Nanobody substitutions against an aspartate carbamoyltransferase

Our target is a Pseudomonadota protein annotated as aspartate carbamoyltransferase, possibly one domain of it. The site combines strands near its N-terminus, helices and neighboring loops.

Target sequence: MSQTTHVFERTPDGGVQKVVLKDGADPAQLRLVRQHLQDIGDQFAKGDFSGPETIHGHDMPGLEALRQAKPGEMSVKYADLQNGAQLQFIASRPELIHALHSWIGAQLGDHGKDAVEGHSAHHHSMH

Starting nanobody: QVQLQESGGGLVQPGGSLRLSCAASGTLIELLPSGWYRQAPGKERELVASINYFDRTKYAESVEGRFTISRDNVKNTLYLQMNSLKPEDTAMYYCRDIMRNSWGQGTQVTVSS

Folding the sequences together gives this model.
């Protein structure tokens, strides 16, 4: 009964996350999808990956390196899609790009060795 | 306002079973890359099980084969089925969106004879 399709793509300088409603999904859920990605984008833009209760290195691959990003080293851009929303992540240093790629790989169930070449947007076609 | 609420903990004997629930409100559980975490007294929190956007799961080695994470999108709920419980599984259990930096109150699981 999934109402959404999730797309993750690695790019040379970061990555893209999209969420769109499936055909036949309740169109009222579009607001929740857009709010969800706006919230993620806001957390990334603030660099708010840390907290007093954060577990060292185990929540998500790459997260520790992302927590150490300096202002301006990473950006996130939110955009509405016709039936969903998108985040574009861009990082300025190779370590941060690798961290984003590891984070995306964890979402896809891949490990970092497979991720860069095997996940072009054209090949993935959305579910 | 997005909220995740844990329940289903309790006192159980070794070898017993429990099913934890994590009810979502203000969002769709399918939008969250979600996990169950636990913290025993005096120890750091650890990931127990996770489920990603594509229903791919991961488990801590100490619980592999005994615990099962699942998601019910109709009930908007994340579950942790815990079988063959051991005293070492005694802990406060938390669900959360892996991307968020906050924790709820959790639900206590106590395994003792």
């Amino acid at each position: 009964m999934s109402q959404t399709t999730h797309v993750f793509e690695r790019t040379p300088d970061g990555g893209v996350q999209k969420v769109v409603l499936k055909d036949g999904a309740d169109p009222a859920q579009l607001r929740l999808v857009r709010q969800h990605l706006q919230d993620i984008g806001d957390q990334f833009a603030k660099g708010d990956f840390s907290g007093p209760e954060t577990i060292h290195g185990h929540d998500m691959p790459g997260l520790e390196a992302l927590r150490q990003a300096k202002p301006g080293e990473m950006s996130v851009k939110y955009a509405d899609l016709q039936n969903g929303a998108q985040l574009q992540f861009i990082a300025s240093r190779p370590e941060l790009i690798h961290a984003l790629h590891s984070w995306i790989g964890a979402q896809l169930g891949d490990h970092g060795k497979d991720a860069v070449e095997g996940h072009s947007a054209h090949h993935h076609s959305m579910h | 306002q997005v909220q995740l609420q844990e329940s289903g903990g309790g006192l159980v004997q070794p070898g017993g079973s429990l099913r934890l629930s994590c009810a979502a409100s203000g969002t769709l559980i399918e939008l969250l890359p979600s996990g169950w975490y636990r913290q025993a007294p005096g120890k750091e929190r650890e990931l127990v099980a996770s489920i990603n956007y594509f229903d791919r799961t991961k488990y801590a080695e100490s619980v592999e084969g005994r615990f099962t994470i699942s998601r019910d999108n109709v009930k908007n709920t994340l579950y942790l089925q815990m079988n063959s419980l051991k005293p070492e599984d005694t802990a406060m259990y938390y669900c959360r969106d892996i991307m968020r930096n906050s924790w709820g109150q959790g639900t206590q699981v106590t395994v003792s004879s």

Numbering is sequential along each chain, with no antibody scheme, and substitutions always belong to the binder. Every structure and every change in binding here is a computed prediction, unchecked by experiment.

At the start, CDR1 lies against target Ser2 to Thr4 and the helix bearing His36. CDR2 sets two aromatic rings against target His6 and Phe8, while CDR3 reaches target Phe44, Ser50 and Met60.

1. Pro33Val/Ser34Ile, in CDR1, outperforms the starting design in silico and becomes the running best. Neither original residue holds a steady contact. The pose shifts, Val33 meets target Ile55, and binder Arg100 reaches target Asp39. Ile34 stays off the interface, so any contribution is presumably indirect.

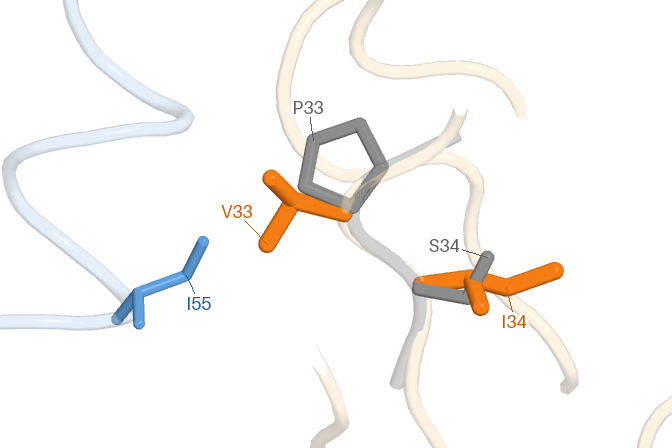
Pro33Val/Ser34Ile near target Ile55, with the old binder laid onto the new pose, old side chains gray, new ones orange and target residues blue. These views use one predicted model apiece and draw its polar contacts as dashes; the text goes by what most predictions agree on, which may be fewer bonds.

2. Val33Thr/Asn52Asp/Phe54Gly ranks about level, leaving the running best unchanged. Thr33 loses target Ile55, Asp52 finds no steady partner, and glycine gives up the ring's contacts with target His6, Phe8, Asp110 and Ala115. Binder Tyr53 gains target His111, but the contacts hardly explain why these losses are tolerated.

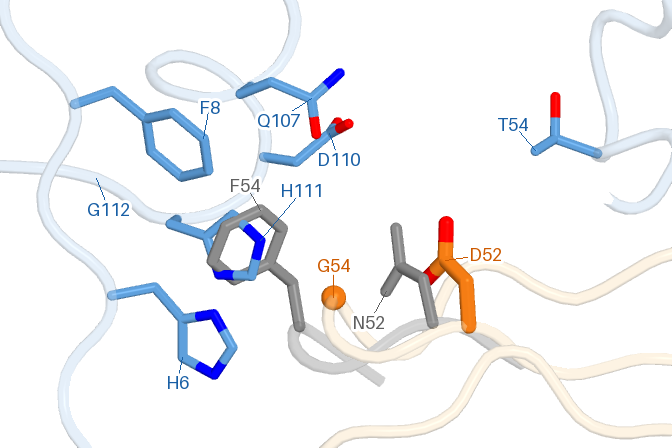
Phe54Gly and Asn52Asp with target His6, Phe8, Gln107 and Asp110.

3. Thr57Ile/Met99Asn is predicted to strengthen binding greatly, and we carry both forward. In CDR3, position 99 trades target Phe44 and Pro52 for Ile40, while position 57 in CDR2 touches nothing steadily before or after. The framework also joins in: binder Tyr37 hydrogen-bonds to the target Pro52 backbone and leans on Ile55, and binder Leu47 meets that proline. This broader footprint may explain the gain.

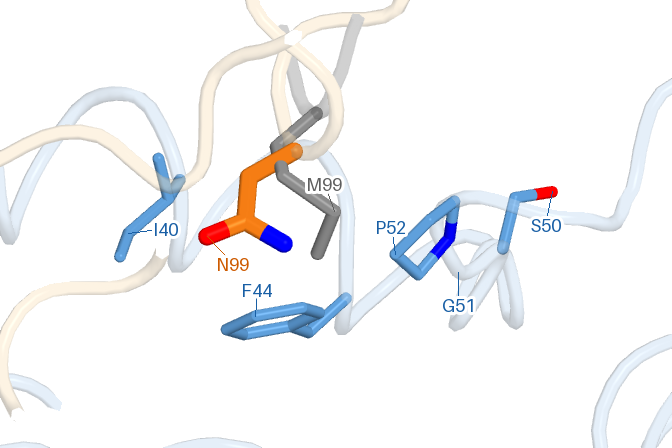
Met99Asn with target Ile40, Phe44 and Pro52.

4. Leu32Glu/Arg56Tyr ranks far worse and is dropped. Previously, binder Leu32 grazes target His36 and Arg56 rests against target Gly109. The variant cannot be placed with confidence, so we have no new contacts to interpret.

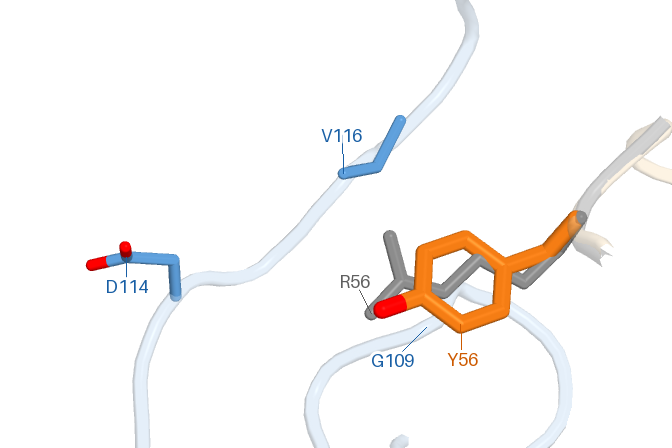
Arg56Tyr, laid onto the earlier design's pose, with target Gly109, Asp114 and Val116.

5. Lys58Tyr/Arg100His underperforms badly in silico. Arg100 offers a salt bridge to target Asp39 and a hydrogen bond to His36. Histidine, shorter and mostly neutral, touches both but makes neither bond, a plausible cost. Tyr58 reaches target Ile55 where lysine only brushed Glu53, but the pose moves and the framework releases target Pro52.

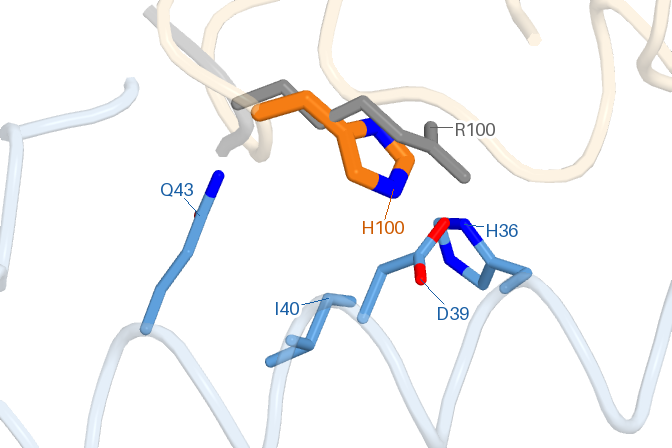
Arg100His with target His36, Asp39 and Ile40.

6. Val33Met/Ile98Glu is predicted to be harmful. Met33 makes fuller contact with target Pro52 than valine does, while Glu98 keeps that proline but loses Gly51. Binder Tyr37 loses its hold too. A charged carboxylate may be poorly suited to this nonpolar stretch of target loop.

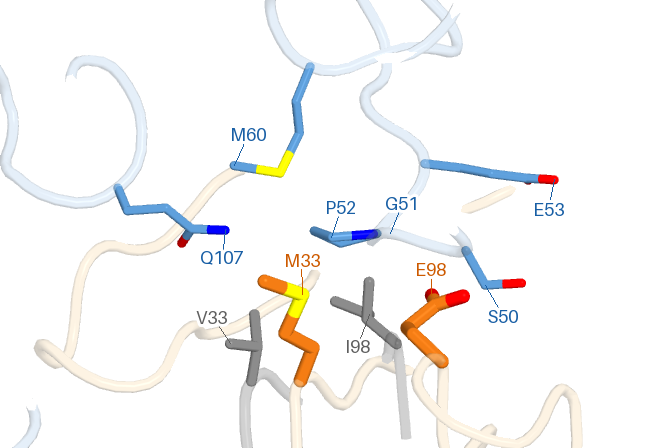
Ile98Glu and Val33Met with target Gly51, Pro52 and Glu53.

7. With Asp55Glu/Asn99Ser, the design ranks much worse. Position 55 in CDR2 has no steady contact in either form. Serine, perhaps too short, leaves target Ile40 and only skims Gln43, and binder Tyr37, Leu47 and Ser50 all lose target Pro52.

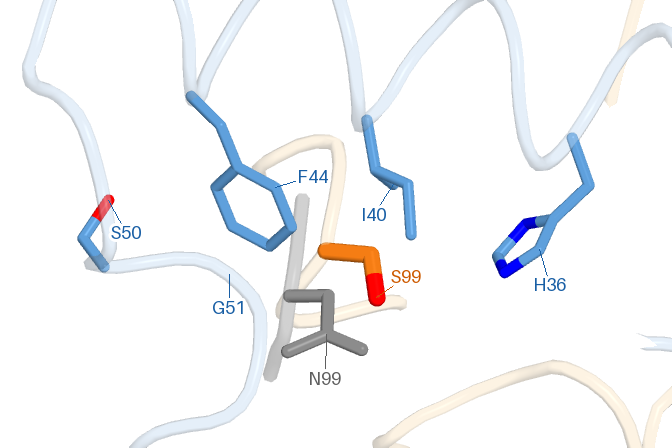
Asn99Ser with target His36, Ile40 and Phe44.

8. Tyr53Asn/Arg96Tyr is predicted to weaken binding sharply. Tyr53 covers target His6 and Phe8 and hydrogen-bonds to Gln107, whereas the small asparagine just grazes His6. In CDR3, Tyr96 offers nothing in place of arginine's hydrogen bond to the target Thr54 backbone. Either loss could drive the accompanying shift in pose.

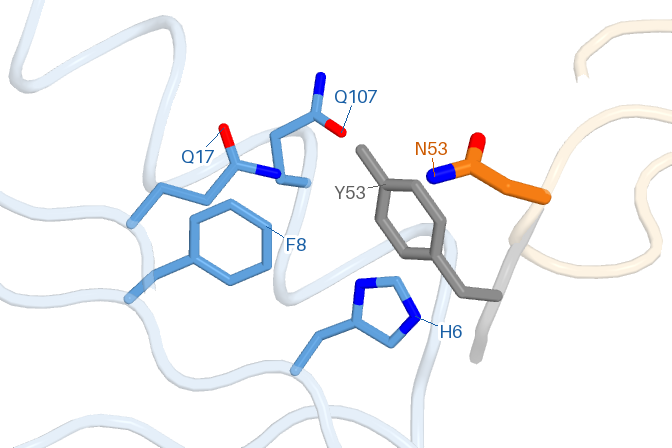
Tyr53Asn with target His6, Phe8 and Gln107.

9. Asn52Ser/Phe54Tyr/Asn99Trp ranks far below the running best. Ser52 exchanges a hydrogen bond to the target Gln107 backbone for contact with Ile55. Tyr54 leaves target His6, Phe8, Gln107 and Leu108 for His56 and Asp110. Trp99 adds target His36, Gly51 and Pro52 to Ile40, but the binder moves and its framework contacts break. More contact at one position need not mean a better fit overall.

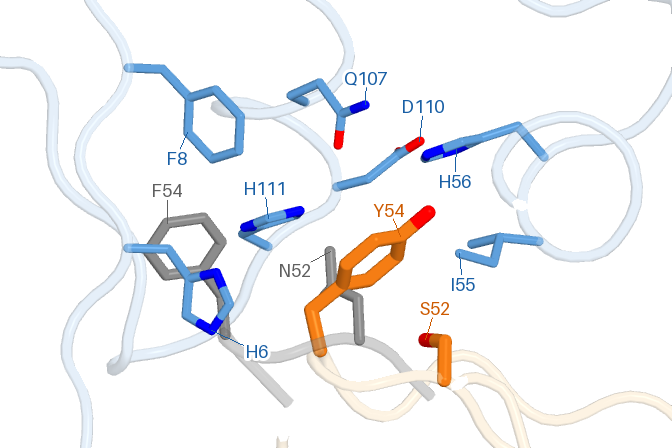
Phe54Tyr and Asn52Ser with target His6, Phe8, His56 and Asp110.

10. Arg56Thr/Arg96Pro underperforms in silico. Thr56 no longer reaches target Gly109, and proline cannot donate the hydrogen bond to the target Thr54 backbone. The pose shifts, suggesting that one or both long arginines help to position the binder.

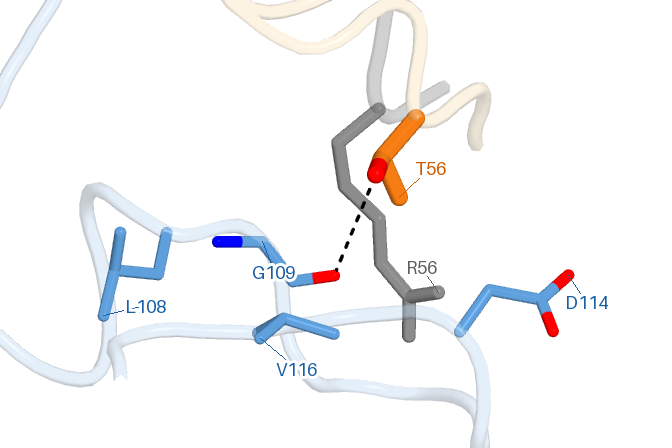
Arg56Thr with target Leu108, Gly109 and Asp114.

11. Ser50Thr/Asp55Glu is predicted to be very harmful. Binder Ser50 sits against target Pro52, while threonine only brushes Ile55, and the framework contacts vanish as the pose changes. The extra methyl may crowd this spot. However, Glu55, again without a steady contact, also appears in round 7 and could share responsibility.

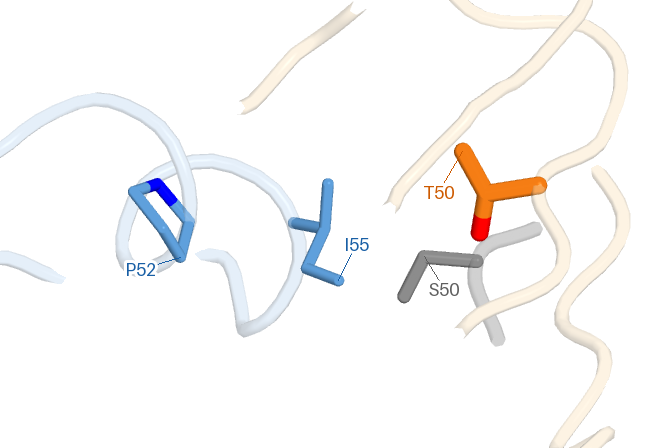
Ser50Thr with target Pro52 and Ile55.

12. Tyr53Trp/Ile98Val/Asn99Tyr ranks better and becomes the running best. Trp53 gives up the hydrogen bond to target Gln107 but still touches it, His6 and Phe8, and extends to Ile40 and Trp103. Val98 preserves contact with target Gly51 and Pro52. Tyr99 keeps target Ile40, adds Phe44 and Phe49, and both touches and hydrogen-bonds to target Trp103. The two rings appear to fill a shared hydrophobic pocket, though we cannot apportion the credit.

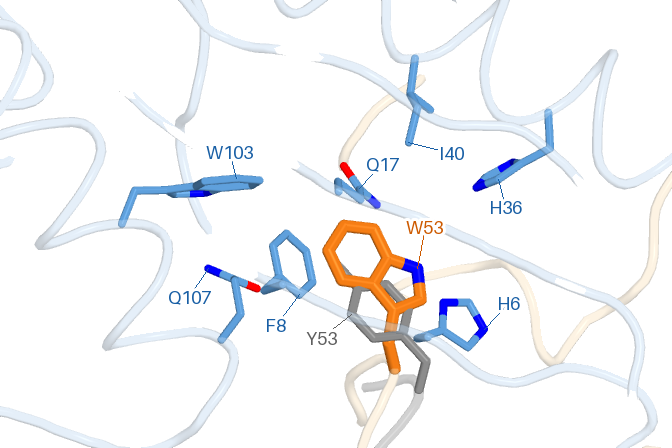
Tyr53Trp with target His6, Phe8, Ile40, Trp103 and Gln107.

13. Leu31Phe/Ser50Asn heavily underperforms this new running best in silico. Phe31 adds target Thr4 and Val19 to Val33 and His36, but its backbone loses leucine's hydrogen bond to His36. Asn50 loses target Pro52. The binder shifts, and its Glu30 and Tyr37 lose hydrogen bonds, so either larger side chain may be disturbing the fit.

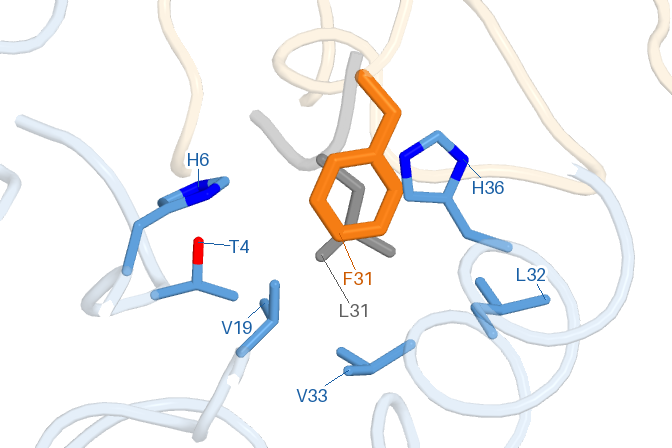
Leu31Phe with target Thr4, Val19, Val33 and His36.

14. Trp53Tyr/Phe54Leu/Tyr99Met is predicted to weaken binding. Tyr53 regains the hydrogen bond to target Gln107, but neither it nor Leu54 touches Phe8. Met99 retains target Ile40 and Phe44 while losing Phe49 and Trp103. The pose shifts, consistent with a less well filled pocket.

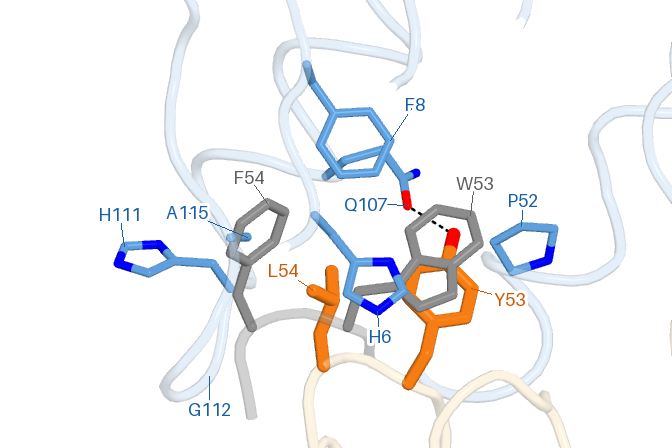
Phe54Leu and Trp53Tyr with target His6, Phe8, Gln107 and His111.

15. Leu32Ile/Val33Ile, in CDR1, ranks far worse. Ile32 grazes target His36 just as leucine does, and Ile33 makes fuller contact with target Pro52. The contacts do not explain so large a drop.

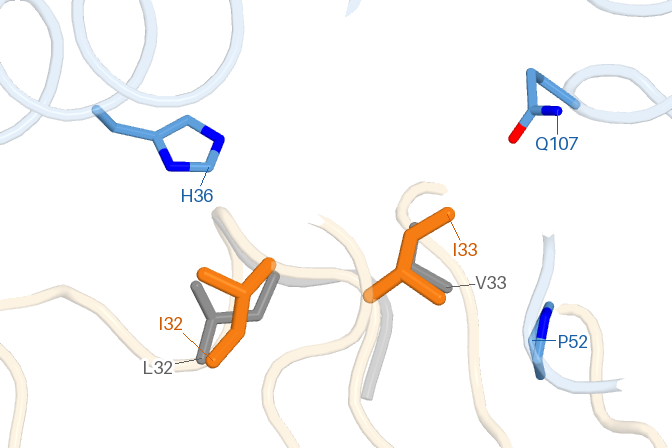
Val33Ile and Leu32Ile with target His36, Pro52 and Gln107.

16. For Phe54Tyr/Tyr99Glu/Arg100His, the prediction is much weaker binding. As in round 9, Tyr54 leaves target His6 and Phe8 and meets Asp110 in a shifted pose. Glu99 abandons the hydrophobic pocket, keeping only a hydrogen bond from its backbone to target Gln43. His100 hydrogen-bonds to target Asp39, but the salt bridge is gone. Each change could contribute.

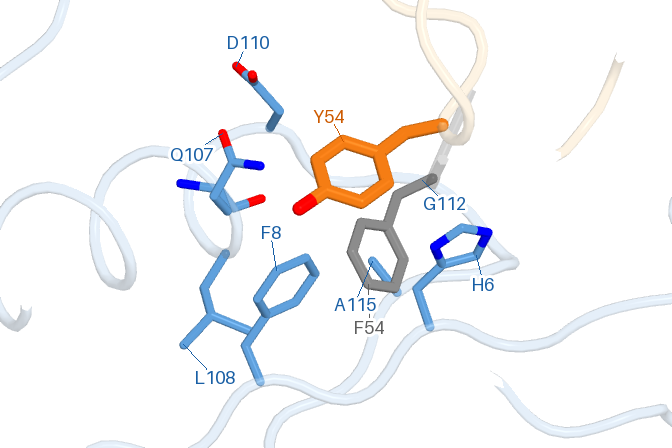
Phe54Tyr with target His6, Phe8, Gln107 and Asp110.

The overall best comes from round 12. It carries Pro33Val/Ser34Ile/Tyr53Trp/Thr57Ile/Ile98Val/Met99Tyr, ranks far better than the start, and has a confidently predicted interface.

Final nanobody: QVQLQESGGGLVQPGGSLRLSCAASGTLIELLVIGWYRQAPGKERELVASINWFDRIKYAESVEGRFTISRDNVKNTLYLQMNSLKPEDTAMYYCRDVYRNSWGQGTQVTVSS

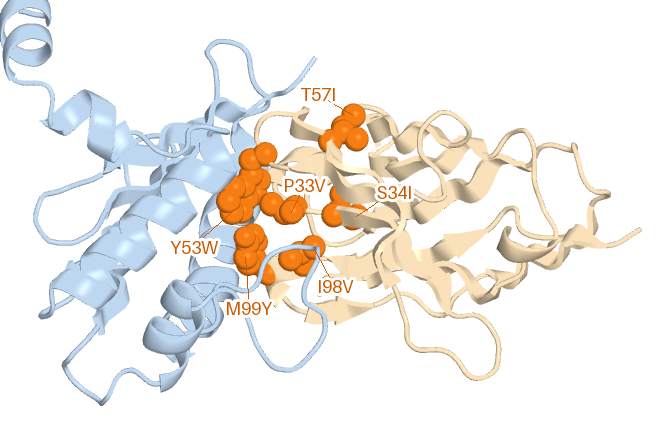
The final complex, with the target pale blue, the binder pale orange and side chains that differ from the start as orange spheres.

So what does this target want? The predictions favor binder Trp53 and Tyr99 against the hydrophobic surface around target Ile40 and Trp103, with Phe54 beside target His6 and Phe8. Around target Gly51 to Ile55, they favor a small Ser50, a nonpolar Val98, and framework Tyr37 and Leu47. In CDR1, Glu30 and Leu31 hold the target's N-terminal strand and His36. Arginines suit the polar partners, with Arg100 at target Asp39, and Arg56 and Arg96 at the backbones of target Leu108 and Thr54.

Designs rank worse when they carry glutamate at binder position 55, 98 or 99, tyrosine at 54, histidine at 100, or larger residues at 31 or 50, although each was tried only alongside other substitutions. Above all, the predictions favor filling the pocket while keeping the framework against target Pro52, a grip that many of the poorer designs lose.